# Side-chain swaps in a minibinder for a Streptomyces response regulator

The surface this binder covers is a patch of helices and adjoining loops, with hydrophobic side chains flanked by polar and charged ones. It belongs to a Streptomyces response regulator, possibly just one domain of the protein. All structures and outcomes here are a model's predictions, not laboratory measurements.

Target: MPASAPLPLAAPAAPASSAPAVSAPRGPFALLNDEPVAEPGADLLGAGRAARAARGAADTMLHGVHILWVDDHPRNNESLVNAFRAAGAVVRIAEDSAAADAALAVERPTMIVSDIDRGGNPREGLEHIGRLRQEGGYTGPVVFYAGRVTPERTTLTRQLGAHLTSSGPEIERLVLRAAAGELSPPG

Starting binder, 65 residues: SAEKREAVRREAVFRLIAWGVPPEFYESSGEFERYVDRAAKSPIDQAALIAAYLFYREVQDRQAR

Folding the sequences together gives this model.
């Protein structure tokens, strides 16, 4: 495994020129640690209390969330996994399809995050999720997290009722949507 | 249940107020109500907070563009 591959969430610089705030959040839930945008008069005491309450919530935001993360190179996801765990999620790492199946037999996760190319098979993740969908072993949210997003992969993952992204920030958003009950299979 | 939905909505509104979102963004927003509907069906303890946060991000993104 090439240990030099960066995690998708690794420290992308927030460009000062394009965002409403120069210090826009760089990791999951970092916005909850910022002071709210100040409103005149009401902000001196109320905003401070809200910010403290939001910071406490960031540590428990994903409490009760269970993620099954299937990837044969789990170190590539270490930063995202650590951030989700710090927010209270339980993240189970499975390095192959058999380990993922064993985890599913014990507990139904809130969502599955899966790679596509695994164990020398460029479609292993698609085949694994396909079997789960067909056999009824898992019908919940699935997100494919892969370095390449192509029209073929987009079509195949959509046919499985799964999302596809190469973006760490998008994984963060999809995890939140799954936790909030908003994440349905695409189309 | 209707009771859970109302509680989720109240908490989500509380969070948006605390984050400085003016009422006109959520008081007549079908999008906001959709986040509340989904959160009310979620078994996750912090679903209302998460729904408010997701909606807040959408408002911020639109204001920035």
């Amino acid at each position: 495994m090439p240990a030099s591959a960066p995690l998708p969430l690794a420290a992308p610089a927030a460009p000062a020129s394009s965002a409403p705030a120069v210090s826009a959040p760089r990791g999951p839930f970092a916005l909850l640690n910022d002071e709210p945008v100040a409103e005149p008069g009401a902000d001196l005491l109320g905003a401070g209390r809200a910010a403290r309450a939001a910071r406490g919530a960031a540590d428990t935001m994903l409490h009760g969330v269970h993620i099954l993360w299937v990837d044969d190179h789990p170190r590539n996801n270490e930063s995202l996994v650590n951030a989700f765990r710090a927010a209270g999620a339980v993240v189970r790492i499975a390095e192959d399809s058999a380990a993922a199946d064993a985890a599913l037999a014990v507990e139904r996760p809130t969502m599955i995050v899966s790679d596509i190319d695994r164990g020398g098979n460029p479609r292993e993740g698609l085949e694994h999720i396909g079997r789960l969908r067909q056999e009824g072993g898992y019908t919940g949210p699935v997100v494919f997290y892969a370095g390449r997003v192509t029209p073929e992969r987009t079509t195949l993952t959509r046919q499985l009722g799964a999302h596809l992204t190469s973006s760490g920030p998008e994984i963060e958003r999809l995890v939140l949507r799954a936790a909030a009950g908003e994440l349905s299979p695409p189309g | 249940s209707a009771e859970k939905r109302e509680a989720v909505r109240r908490e989500a509104v509380f969070r948006l107020i605390a984050w400085g979102v003016p009422p006109e963004f959520y008081e007549s927003s079908g999008e906001f109500e959709r986040y509340v509907d989904r959160a009310a069906k979620s078994p996750i303890d912090q679903a209302a907070l998460i729904a408010a946060y997701l909606f807040y991000r959408e408002v911020q993104d639109r204001q920035a563009r």

Every swap is in the binder. Each mutant is built on and compared with the baseline, the best design so far.

## Q46V + L54H

Binder loop residue Q46 hydrogen-bonds to target T60 and rests against M61, while L54, in helix 3, meets target L176 and R177. How do valine and histidine fare?

Computed binding goes down sharply, and no reliable complex emerges. Valine's side chain cannot hydrogen-bond and histidine brings polarity to a hydrophobic contact, so either could be responsible.

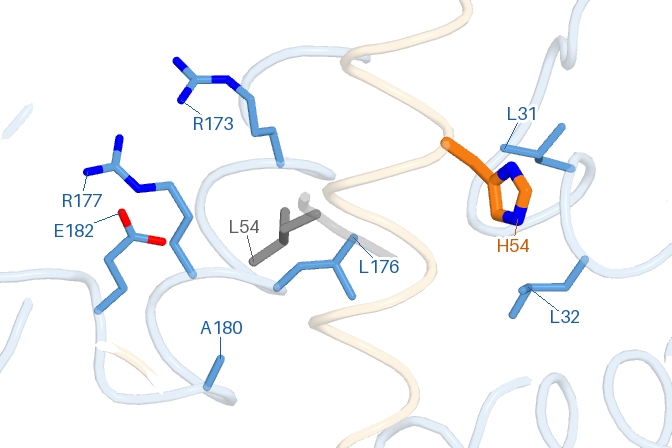
L54H on the baseline pose near L176 and R177, with the old side chain gray, the new one orange and target residues blue. Only one of the repeated predictions is pictured each time, with dashes for its possible hydrogen bonds; the text goes by what most predictions agree on, which may be fewer bonds.

## I44M + Q46E

In the same loop, I44 nestles against target V65 and A179, and Q46 bonds to T60. What follows from a longer side chain at 44 and an acid at 46?

The result is a large drop in computed binding, with the binder's placement uncertain. Methionine may fit less snugly, and glutamate lacks glutamine's hydrogen-bond donor.

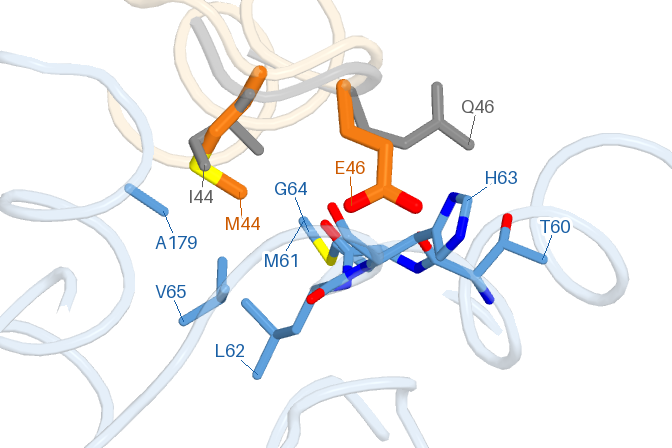
I44M + Q46E on the baseline pose, with target T60, M61, V65 and A179.

## S42F + A47V

S42 hydrogen-bonds to the backbone of target A179 and lies against A180, while A47 only grazes both. What does added bulk do?

Down goes computed binding, by a wide margin, leaving no dependable structure. Phenylalanine removes the hydroxyl, and either larger residue could crowd this close approach.

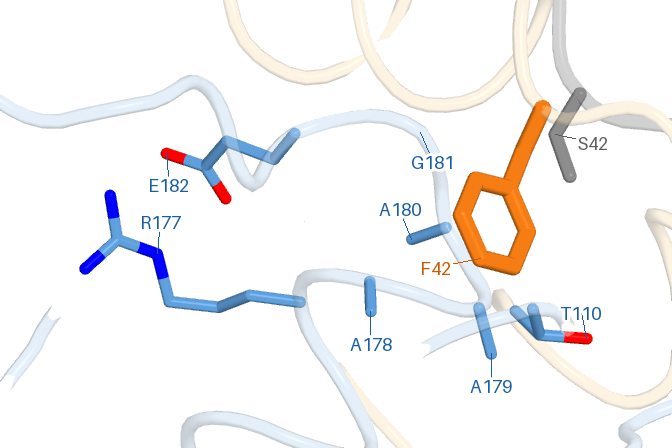
S42F on the baseline pose beside target A179 and A180.

## W19M + D45E

W19, in helix 1, has no lasting target contact, and D45 hydrogen-bonds to target H63. Do these swaps matter?

Computed binding falls steeply, and the model settles on no arrangement. Glutamate's extra length might misplace the acid, or losing tryptophan might disturb the binder's fold.

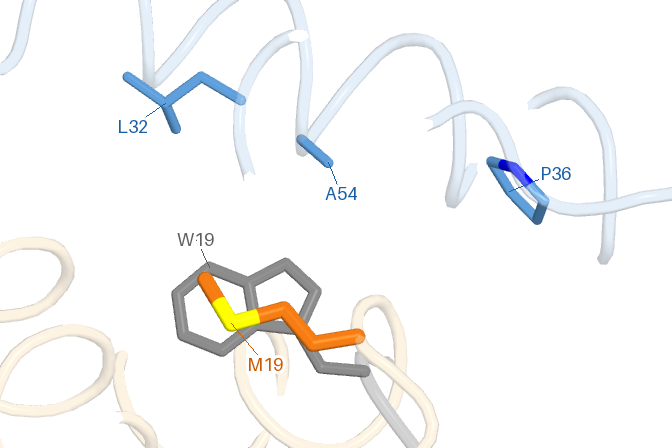
W19M with target L32, P36 and A54.

## Y35M + A64S

Y35, in helix 2, leans on target E182, while A64 has no regular partner on the target. What happens with methionine and serine?

Computed binding goes down, and the complex becomes uncertain. Losing the ring beside E182 is a plausible cause, though A64S cannot be excluded.

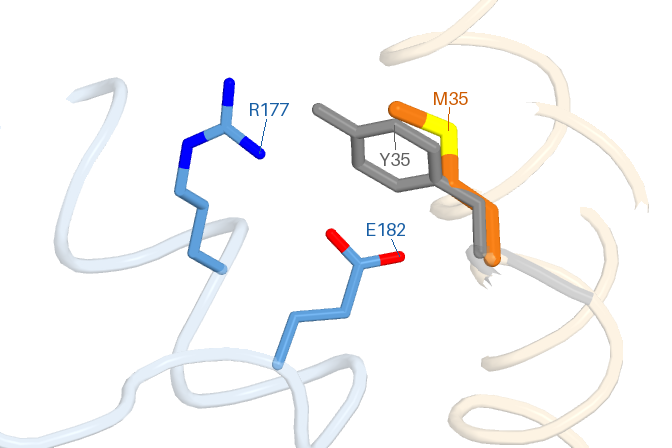
Y35M near target R177 and E182.

## L54V + R65K

L54 touches target L176 and R177, whereas the binder's terminal R65 makes no steady contact. How do two conservative swaps perform?

They send computed binding far down, without a trustworthy placement. Valine may be too short to reach leucine's partners, making it the likelier culprit.

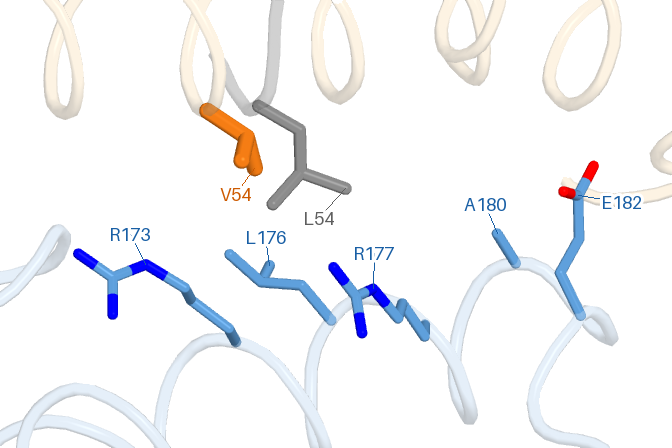
L54V facing target L176 and R177.

## R15H + D45P

R15 brushes target A53, A54 and A57, and D45 bonds to H63. What do histidine and proline bring?

Computed binding goes up, and this mutant becomes the baseline. The binder repositions, H15 has no persistent contact, and P45 sits against H63. Proline may stiffen the loop while replacing a hydrogen bond with packing, but its share of the gain is unknown.

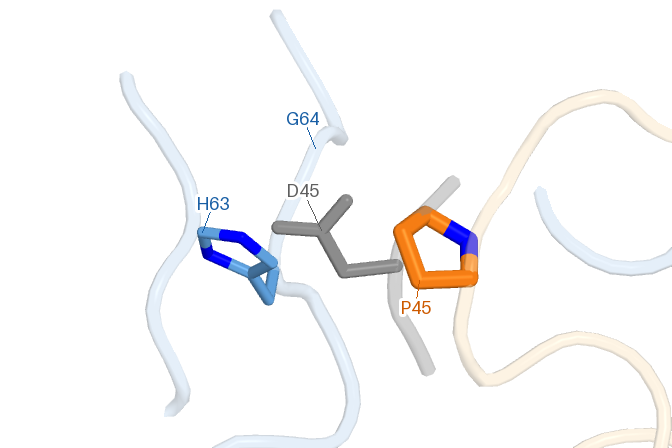
D45P beside target H63 and G64.

## K41R + Q46N

K41 has no stable target contact, and Q46 engages target T60 and M61. Does it matter if one grows and the other shortens?

Up goes computed binding, and both swaps are kept. R41 also lacks a partner, while N46 bonds to the backbone of T60 and still touches M61. The binder moves, and its L49 leaves target A57. The shorter amide may suit that backbone, though R41 could help indirectly.

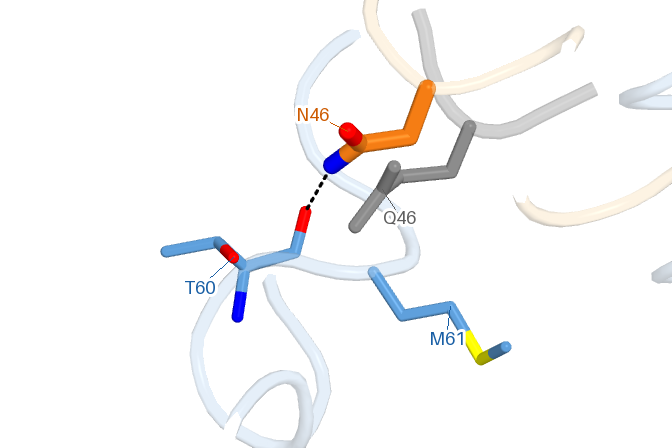
Q46N with target T60 and M61.

## Y35R + R38K

Y35 rests on target E182, and R38 on G181 and E182. How does the design respond to arginine and lysine here?

Computed binding rises greatly, giving a new baseline. In an adjusted orientation, both residues contact E182, and R35 forms a salt bridge with it. Extra positive charge beside this acid plausibly helps, although neither swap is tested alone.

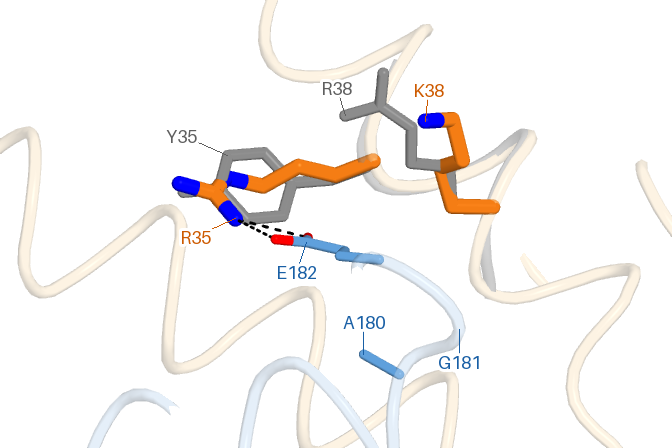
Y35R + R38K near target G181 and E182, with the old binder laid onto the new pose.

## N46I + L54M

N46 bonds to the backbone of target T60, and L54 contacts L176 and R177. What about isoleucine and methionine?

Computed binding drops a long way, and no convincing complex forms. Isoleucine cannot supply the side-chain hydrogen bond, and flexible methionine may replace leucine poorly.

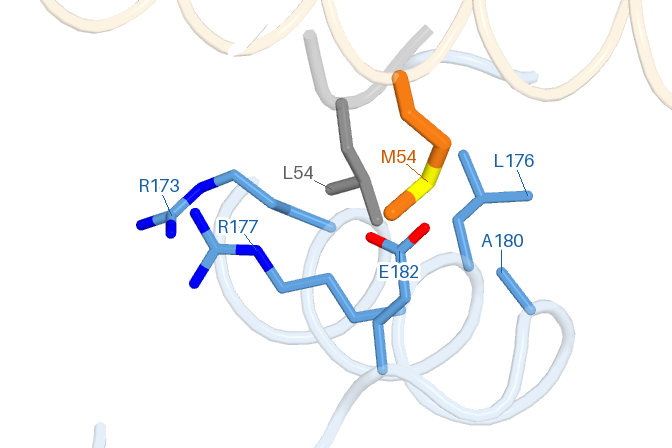
L54M near target L176 and R177.

## R35V + L49M

R35 pairs with target E182, and L49 lies against M61. Which way do valine and methionine move things?

Computed binding holds about level, so the baseline stays. V35 only skims E182, M49 reaches target A57 as well as M61, and the shifted binder loses the contact between its I50 and target A180. Either new packing offsets the losses, or the salt bridge matters less than it appears.

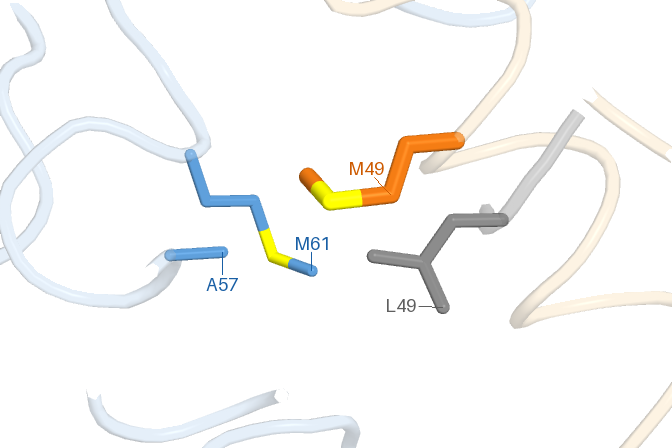
L49M with target A57 and M61.

## Y53Q + Y56N

Y53 covers target M61 and L176, while Y56 now has no consistent contact. What comes of replacing both rings with amides?

Little changes in computed binding, and neither swap is kept. Q53 meets target L32 and M61, and N56 grazes D34. As the binder resettles, its W19 reaches target P36 and its L49 regains A57, perhaps compensating for the lost ring at 53.

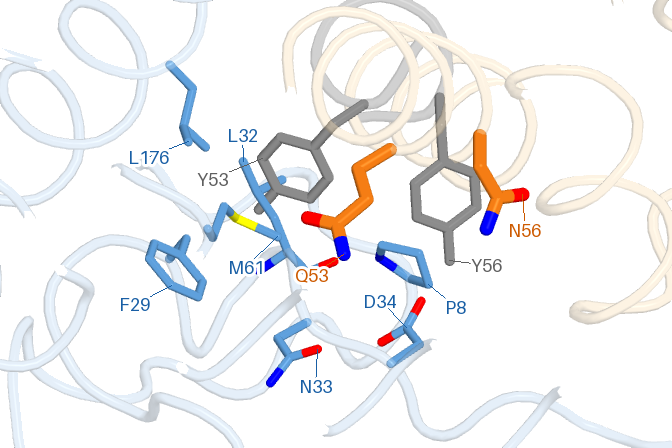
Y53Q + Y56N with target L32, D34, M61 and L176.

## H15R + W19F

H15 has no lasting contact, and W19 just brushes target R26. What follows from restoring arginine and shrinking the aromatic ring?

Computed binding goes down heavily. R15 meets target A57, F19 meets L31 and L32, and binder Y53 bonds to the backbone of target P28. However, R35 and K38 stop packing against target E182, and binder A39 loses its backbone bond to A180. The new contacts seem to draw the binder away from more valuable ones.

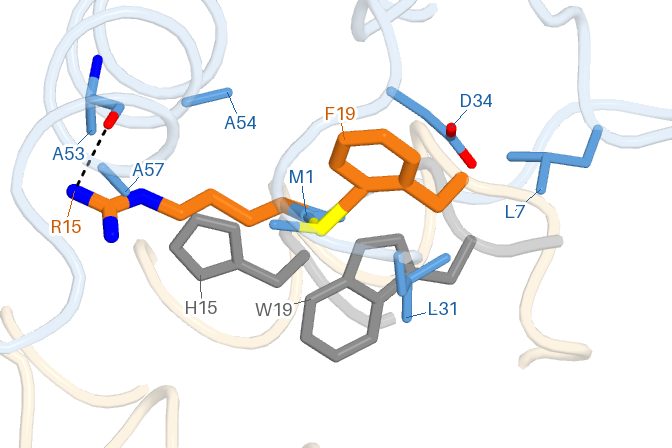
H15R + W19F near target L31 and A57, with the old binder laid onto the new pose.

## P45V + L54F

P45 sits against target H63, and L54 against L176 and R177. How do these other hydrophobic residues compare?

A steep decline in computed binding leaves the placement unresolved. Valine may loosen the loop, or phenylalanine may be too bulky.

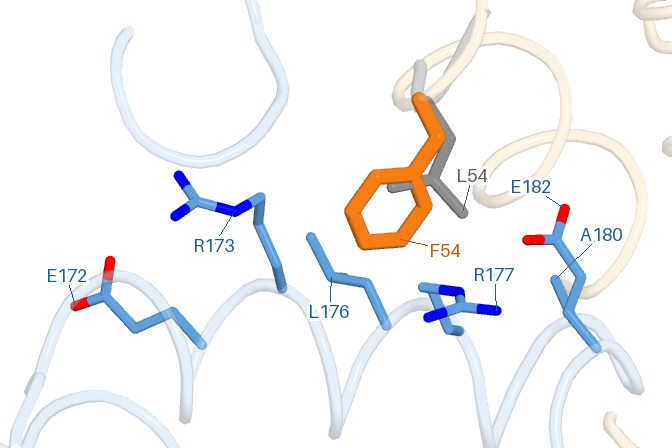
L54F on the baseline pose near target L176 and R177.

## A47L + Y56N

A47 lightly touches target A179 and A180, and Y56 has no steady partner. What is the effect of leucine and asparagine?

Computed binding goes far down, with no reliable complex. Y56N was tolerated alongside Y53Q, so crowding by leucine is the likelier explanation.

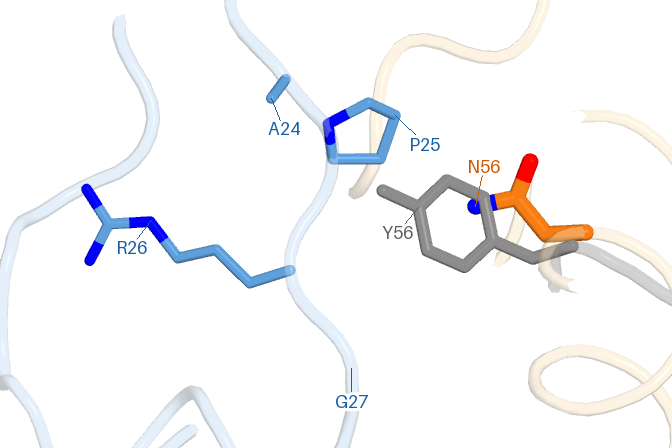
Y56N on the baseline pose near target P25 and R26.

## The final design

The best design carries R15H + Y35R + R38K + K41R + D45P + Q46N. Its computed binding is far above the start's, and its interface is predicted with confidence.

Final binder: SAEKREAVRREAVFHLIAWGVPPEFYESSGEFERRVDKAARSPIPNAALIAAYLFYREVQDRQAR

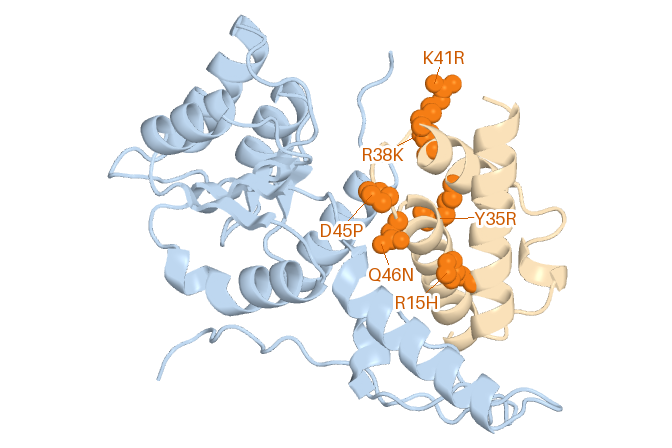
The final complex, with the target pale blue, the binder pale orange and changed side chains as orange spheres.

## What this target wants

The predictions favor a binder loop fitted closely to the target: S42 and N46 hydrogen-bonding to the backbone of A179 and T60, I44 against V65 and A179, and P45 against H63. Binder helix 3 supplies hydrophobic side chains, with L49, I50, Y53 and L54 together covering target M61, L176, R177 and A180, though 49 and 53 allow some variation. On helix 2, A39 bonds backbone to backbone with target A180, and basic residues at 35 and 38 suit E182, although the salt bridge may be dispensable.

The predictions argue against bulk at binder positions 42 and 47, losing the amide at 46, replacing L54, and helix 1 contacts gained at the expense of helix 2. Because the swaps come in pairs, each of these single-position lessons remains an inference.